# A minibinder against Flaviflexus thioredoxin

The target is thioredoxin from Flaviflexus, or possibly one domain of it: MSSTTATARPSPRPGRDARQRSMPSPTLMHCEVLFFTAPWCDPCHQAAPIFSEVTRELGIAASIVDADLTPDLADRFGVESLPTVVVLCEGEVRDSLAGTRPKAELRSFLRRSIGAVHPPDGPGVAD

The starting minibinder: PLDFDEVRRELAEVEATGDDNKTTFYLRRLIARGIRAADAMDDPAERRAELREVLDIVLEAKRGLNPKWKAIVQERVDELLAALQ

Predicted starting complex, target first:
């Protein structure tokens, strides 16, 4: 009956072993993924469900960002066309992928960009 | 406030791509940035001057776009005009 909430045993609680010194690494470094869109962007509307499916499949914390409402954010992250997927780690752009892409390409991109650092524990809570 | 010399240089680079999607996206972001920059100003005359400069740049660039993209930019221009009253 256990493990229905199997937040993988790799819960990052290094202190459980009574090793309370500075933990081996703060594996709390988090990456998040932003999908930049706009209401007038028809390809964005078609790509959004693919983006949502892949991020849910990979267990990645993801947000859909309206670039019309956040122009400074789009500028800061170098978003020059829509749609664009941006991977942020510790608030900095790690990678980005512009344009509509096949599902397999988006999946590979996200695995490369996030799997090398620290997969987020995001539950993918929609809304 | 926006650096309008930089804006004109950036816009020229975007227009040179020939990609109306990129130009439209740049112009819509420019309008939103201009409104936010003006909102941060205390002086109404400075707010109007900022918004007017944005409007002038956008209206000139919009003339070069195909009709679909003109309409999409115009939607944001209408917000800018409302901010100018």
């Amino acid at each position: 009956m256990s493990s229905t909430t199997a937040t993988a045993r790799p819960s990052p609680r290094p202190g459980r072993d009574a090793r309370q010194r500075s933990m081996p690494s703060p594996t709390l470094m988090h990456c998040e993924v932003l999908f930049f869109t706009a209401p007038w962007c028809d390809p964005c509307h078609q790509a959004a469900p693919i983006f949502s499916e892949v991020t849910r499949e990979l267990g990645i914390a993801a947000s859909i960002v309206d670039a019309d409402l956040t122009p400074d954010l789009a500028d800061r992250f170098g978003v020059e066309s829509l749609p664009t997927v941006v991977v942020l780690c510790e608030g900095e752009v790690r990678d980005s992928l512009a344009g509509t892409r096949p599902k397999a390409e988006l999946r590979s991109f996200l695995r490369r960009s996030i799997g090398a650092v620290h997969p987020p524990d995001g539950p993918g809570v929609a809304d | 406030p926006l650096d309008f010399d930089e804006v004109r240089r950036e816009l020229a680079e975007v227009e040179a791509t020939g990609d109306d999607n990129k130009t439209t996206f740049y112009l819509r972001r420019l309008i939103a940035r201009g409104i936010r920059a003006a909102d941060a100003m205390d002086d109404p005359a400075e707010r109007r001057a900022e918004l007017r400069e944005v409007l002038d740049i956008v209206l000139e660039a919009k003339r070069g776009l195909n009709p679909k993209w003109k309409a999409i930019v115009q939607e944001r221009v209408d917000e800018l005009l409302a901010a100018l009253q």

All structures here are computer models, and every effect on binding is a prediction from scoring them, not a measurement.

## Helix 2 and helix 4 of the binder

The first mutant combined F25M and R28L, both in helix 2, and scored below the starting design, which remained the incumbent. The binder's F25 had rested against target residues W40, A67, V79, E80, S81 and L82, while its R28 lay against W40 and formed a salt bridge with D68. The mutant could not be placed reliably, so its contacts are unknown, but it had given up both a broad aromatic face and a positive charge.

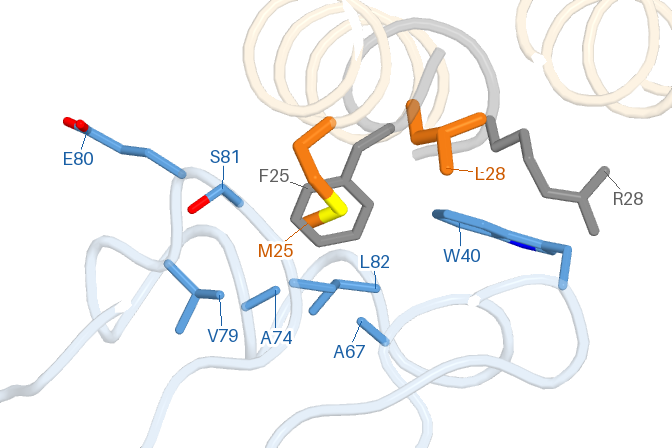
F25M and R28L near target W40, A67 and V79 to L82, with old side chains in gray, new ones in orange and target residues in blue. The close-ups each come from a single predicted structure, whose polar contacts are dashed; the discussion ignores those that don't recur across predictions.

R36Y in helix 2, paired with R76H in helix 4, also scored below the incumbent. R36 had formed a salt bridge with target D72. R76 had one with target D68, and also pressed against that residue and hydrogen-bonded to its backbone. No dependable pose emerged, though tyrosine and a mostly neutral histidine would be poor substitutes in either charge pair.

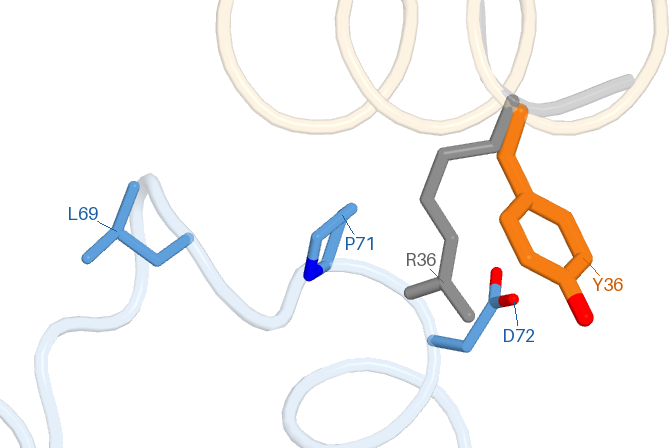
R36Y beside target L69, P71 and D72, with the mutant overlaid on the earlier design's pose.

A mutant carrying F4W in helix 1 and K22R and R33K in helix 2 scored above the incumbent and replaced it, so all three changes were carried forward. Position 4 made no lasting contact with the target in either form. R22 kept the lysine's contact with target S81 and added a salt bridge to E80, a plausible source of the gain. K33 preserved the salt bridge to target D75 and now lay against that residue instead of P71, which the binder's A32 also stopped touching.

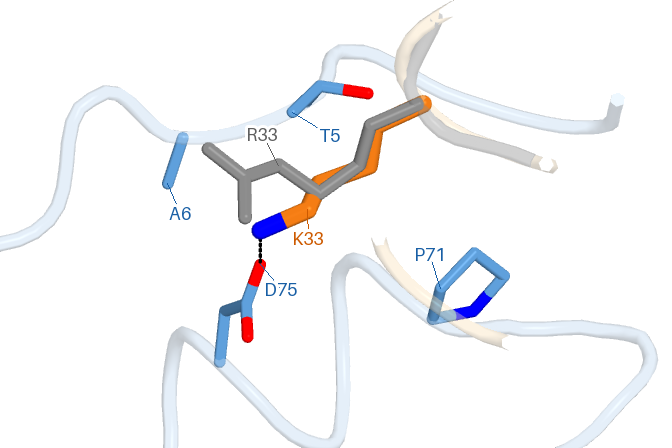
R33K near target P71 and D75, with the old binder overlaid on the new pose.

With R28M and R36L, the next mutant scored level with the incumbent and was not kept. M28 still lay against target W40 but could not pair with D68. R36 had no persistent contact in this incumbent, and L36 only grazed target P71. Elsewhere, A32 regained P71, while the binder's K68 lost a salt bridge to target D42 and R76 lost its backbone hydrogen bond. The charge at position 28 therefore seemed dispensable when a long side chain still covered W40.

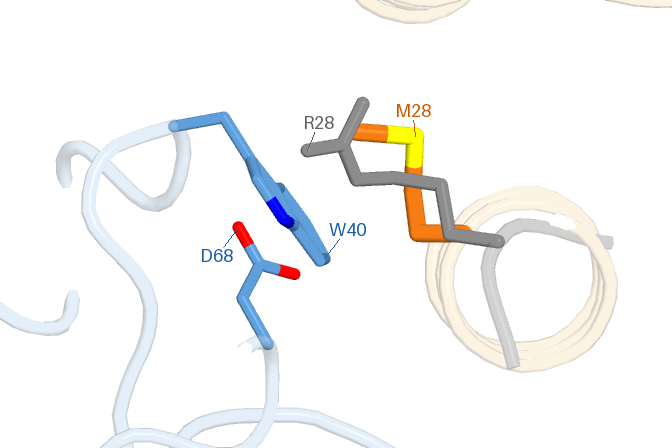
R28M beside target W40 and D68.

## The target surface from D68 to L82

E6M in helix 1 and R29L in helix 2 together scored far below the incumbent. Neither residue at position 6 engaged the target. L29 kept the arginine's contact with target P71 but lost its salt bridge to D75, and the binder shifted on the target. That charge pair may help hold helix 2 in place.

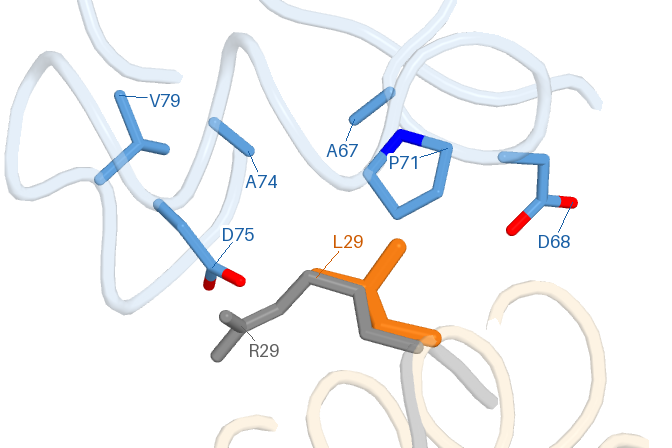
R29L among target residues including P71, A74 and D75.

The combination of E6R, F25L and R76G scored below the incumbent. Position 6 again stayed out of the interface. The smaller L25 retained most of the phenylalanine's neighbors but no longer reached target A67, and G76 lost all of the arginine's interactions with target D68. Glycine also tends to destabilize helices, so several explanations were possible.

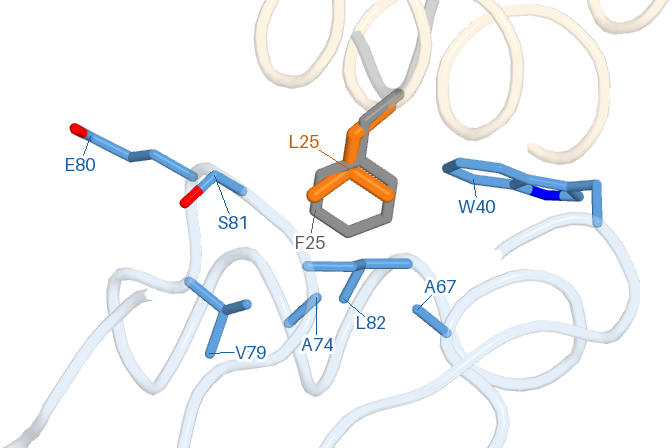
F25L with target W40, A67 and V79 to L82.

N21L, R29H and K33M, all in helix 2, gave a mutant that scored far below the incumbent. N21 had hydrogen-bonded to the backbone of target L82, whereas L21 could only lean against W40 and C41. H29 touched target P71 and D75 and hydrogen-bonded to the P71 backbone, while M33 merely brushed both residues. Both salt bridges to D75 were gone, and the new contacts apparently did not make up for the lost polar ones.

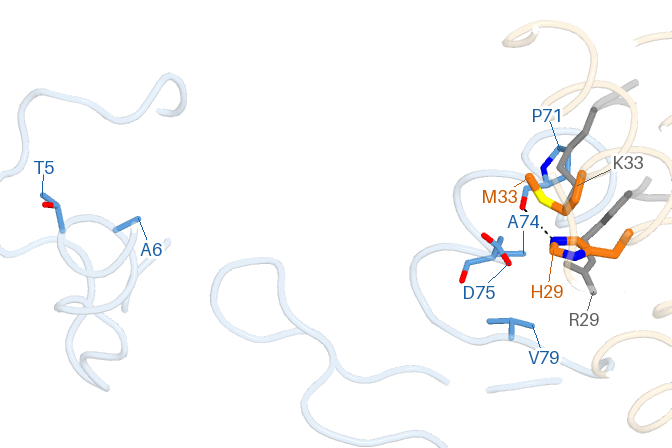
R29H and K33M near target P71, A74 and D75.

F25L returned alongside L2N, in the binder's N-terminal loop, and this mutant scored below the incumbent. Position 2 had no regular contact before or after. L25 fell short of both A67 and V79 on the target, although the binder's R29 gained a hydrogen bond to the V79 backbone. Both leucine mutants suggested that this patch is better filled by a flat ring.

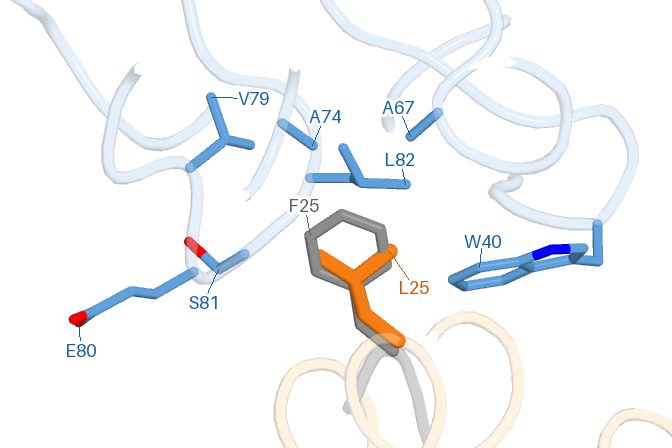
F25L beside target W40, A67, V79 and L82.

A mutant with R22E and F25I in helix 2 and K68H in helix 4 scored far below the incumbent. R22 and K68 had formed salt bridges with target E80 and D42, respectively, and F25 had covered the patch between W40 and V79. The model gave no trustworthy pose. A carboxylate facing E80, a branched side chain replacing the ring and a lost positive charge could each have contributed.

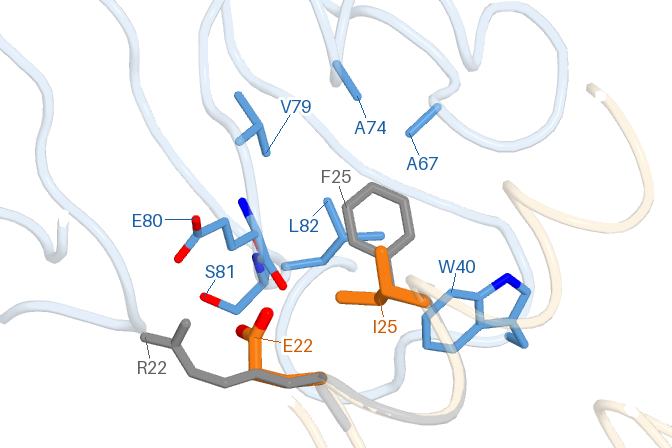
F25I and R22E near target W40 and V79 to L82, with the mutant overlaid on the earlier design's pose.

## The binder's contacts around target W40 and D75

N21Q, K33N and R76A together scored far below the incumbent. The original residues had supplied the hydrogen bond to target L82 and salt bridges to D75 and D68. The mutant's placement was too uncertain to show what survived. Glutamine can still donate a hydrogen bond, but neither asparagine nor alanine can form a salt bridge.

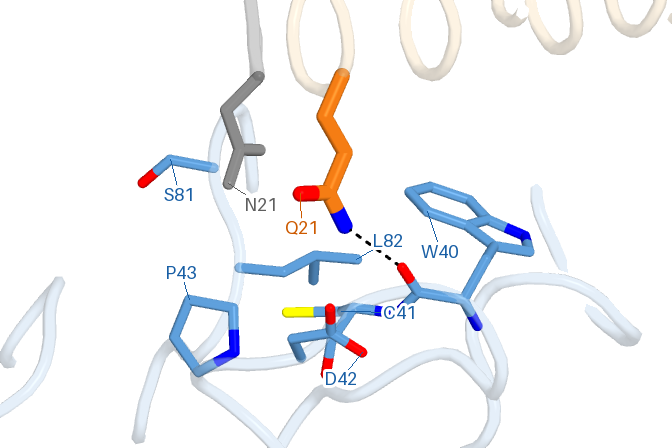
N21Q near target W40, C41, S81 and L82.

The mutant bearing L2K, E10P and R28E scored far below the incumbent. L2 and the helix 1 residue E10 had not engaged the target, while R28 had contacted W40 and D68. No reliable complex was predicted. Glutamate at position 28 might repel D68, a harsher change than the neutral methionine, and proline might disrupt helix 1.

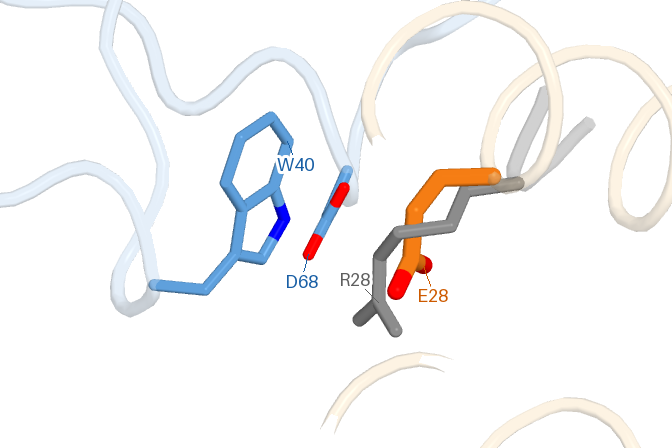
R28E beside target W40 and D68.

Pairing R29E with I72F, in helix 4, produced a mutant that scored far below the incumbent. R29 had linked to target P71 and D75, and I72 had rested against W40. The pose was again uncertain. Reversing the charge opposite D75 would be expected to weaken binding, and a bulkier residue at position 72 might crowd W40.

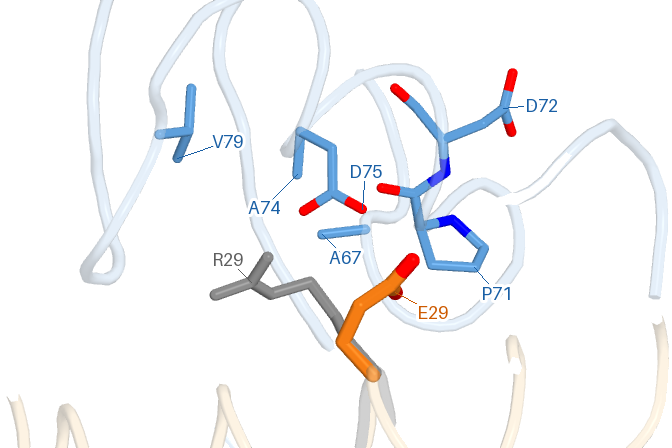
R29E near target P71, D72 and D75, with the mutant overlaid on the earlier design's pose.

R28M was tried again with I35F, also in helix 2, and the pair scored about even with the incumbent, which stayed. Position 35 made no sustained target contact either way. As before, M28 held on to target W40 and gave up D68, A32 gained P71, and the K68 salt bridge and R76 backbone hydrogen bond disappeared. The repeat supported the view that covering W40 matters more here than pairing with D68.

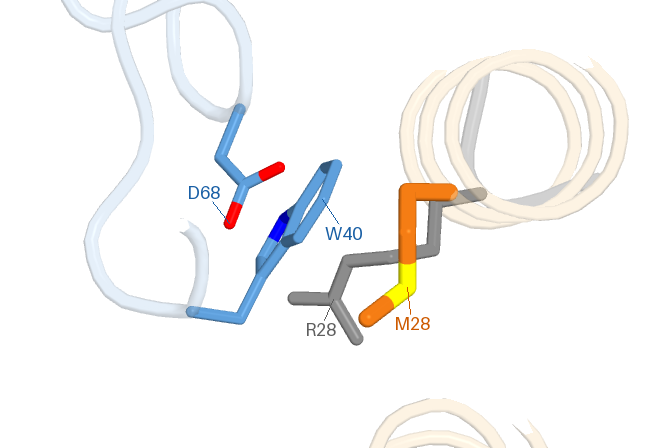
R28M next to target W40 and D68.

## The target loops at W40 and E80 to L82

N21Q, this time with L59E in helix 3, scored far above the incumbent, and both changes were carried forward. Q21 kept the hydrogen bond to the backbone of target L82 and, being one methylene longer than asparagine, also nestled against W40 and L82. Position 59 did not engage the target in either form. The contacts point to glutamine, though no mutant separated the two changes. In hindsight, the earlier N21Q mutant may have been pulled down by K33N and R76A.

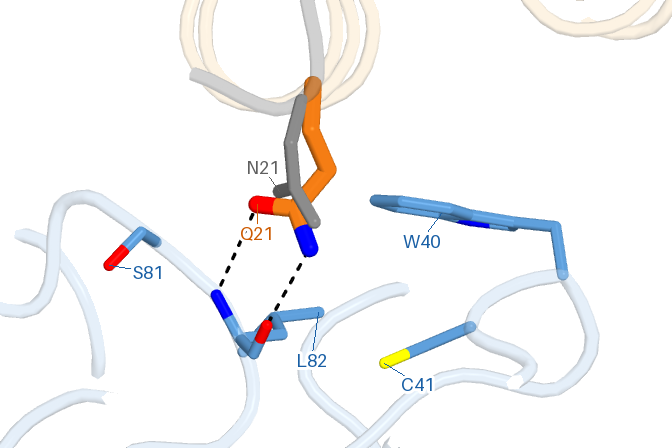
N21Q among target W40, C41, S81 and L82.

Three changes in helix 2, R22D, F25Y and R36Y, scored below the new incumbent. D22 lost the salt bridge to target E80 and scarcely reached S81. Y25 kept all of the phenylalanine's partners. R36, which in this incumbent again paired with target D72, gave way to a tyrosine with no stable contact. The binder's Q21 also stopped resting against L82, and its R29 against P71. The lost charge pairs seemed a likelier cause than the added hydroxyl at position 25.

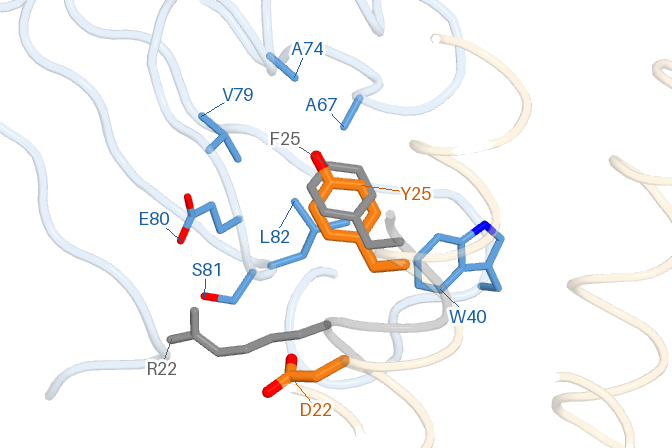
F25Y and R22D near target W40, E80, S81 and L82.

Q21E, together with G64S in helix 3, scored far below the incumbent. Position 64 stayed clear of the target. E21 still touched target W40 but lost both the close fit against L82 and the hydrogen bond to its backbone. Glutamate has nearly the shape of glutamine but carries a negative charge and no side-chain donor, which suggests that the amide mattered.

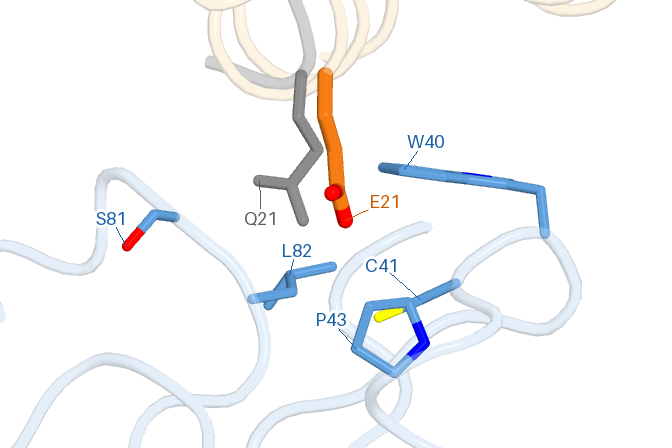
Q21E beside target W40, S81 and L82.

A mutant combining R22G and R36V scored far below the incumbent. Neither new residue held any contact, so the salt bridges to target E80 and D72 vanished along with the contact to S81. The binder's Q21 also lost its close fit against L82. Glycine and valine are both poorer helix formers than arginine, which may have added to the cost.

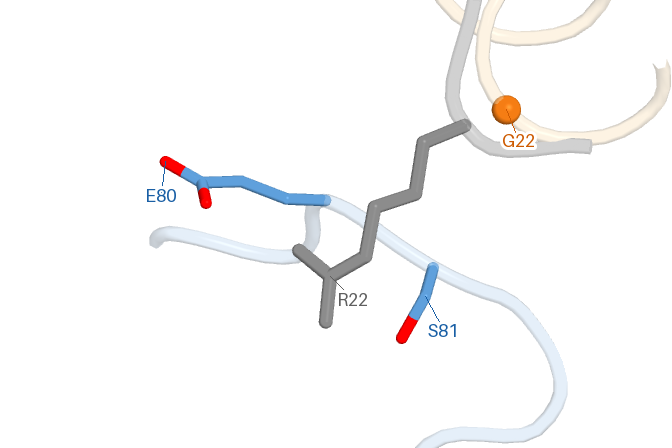
R22G near target E80 and S81.

## The interface as a whole

The best design carried F4W, N21Q, K22R, R33K and L59E. It scored far above the starting design, and its interface was predicted with confidence.

Its sequence: PLDWDEVRRELAEVEATGDDQRTTFYLRRLIAKGIRAADAMDDPAERRAELREVLDIVEEAKRGLNPKWKAIVQERVDELLAALQ

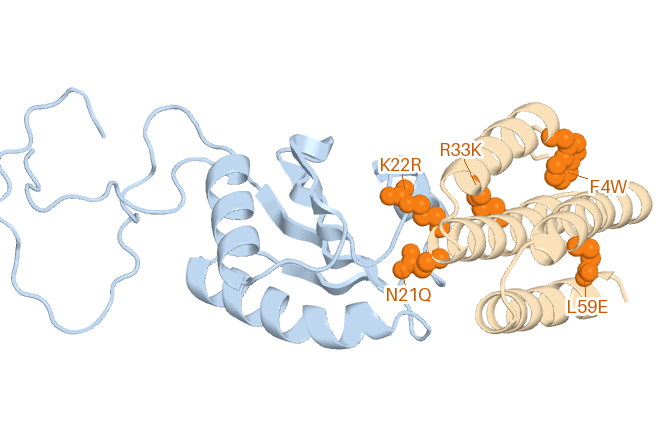
The final complex, with the target in pale blue, the binder in pale orange and the side chains that differ from the start as orange spheres.

The predictions favor a binder that covers the target's W40 and the neighboring loop from V79 to L82, mainly with helix 2. At binder position 25 they favor an aromatic ring: phenylalanine was retained and tyrosine kept the same contacts, whereas leucine reached less of the patch. At position 21 they favor glutamine, which combines a hydrogen bond to the L82 backbone with contact to W40. Position 28 appears to need a long side chain against W40, either arginine or methionine. W69 and I72 in helix 4 also lie against W40, though their preferences were little explored.

Around this core, the predictions favor positive side chains facing the target's acidic residues: binder R22 opposite E80, R29 and K33 opposite D75, and R76 opposite D68. The pairing of R36 with target D72 came and went, and leucine was tolerated there when that salt bridge was already absent.

The changes to avoid, on these predictions, are acidic residues at binder positions 21, 22, 28 and 29, nonaromatic residues at 25, and loss of the positive charges at 22, 29, 33 and 76. Every mutant carried more than one change, so these preferences are inferences from recurring patterns.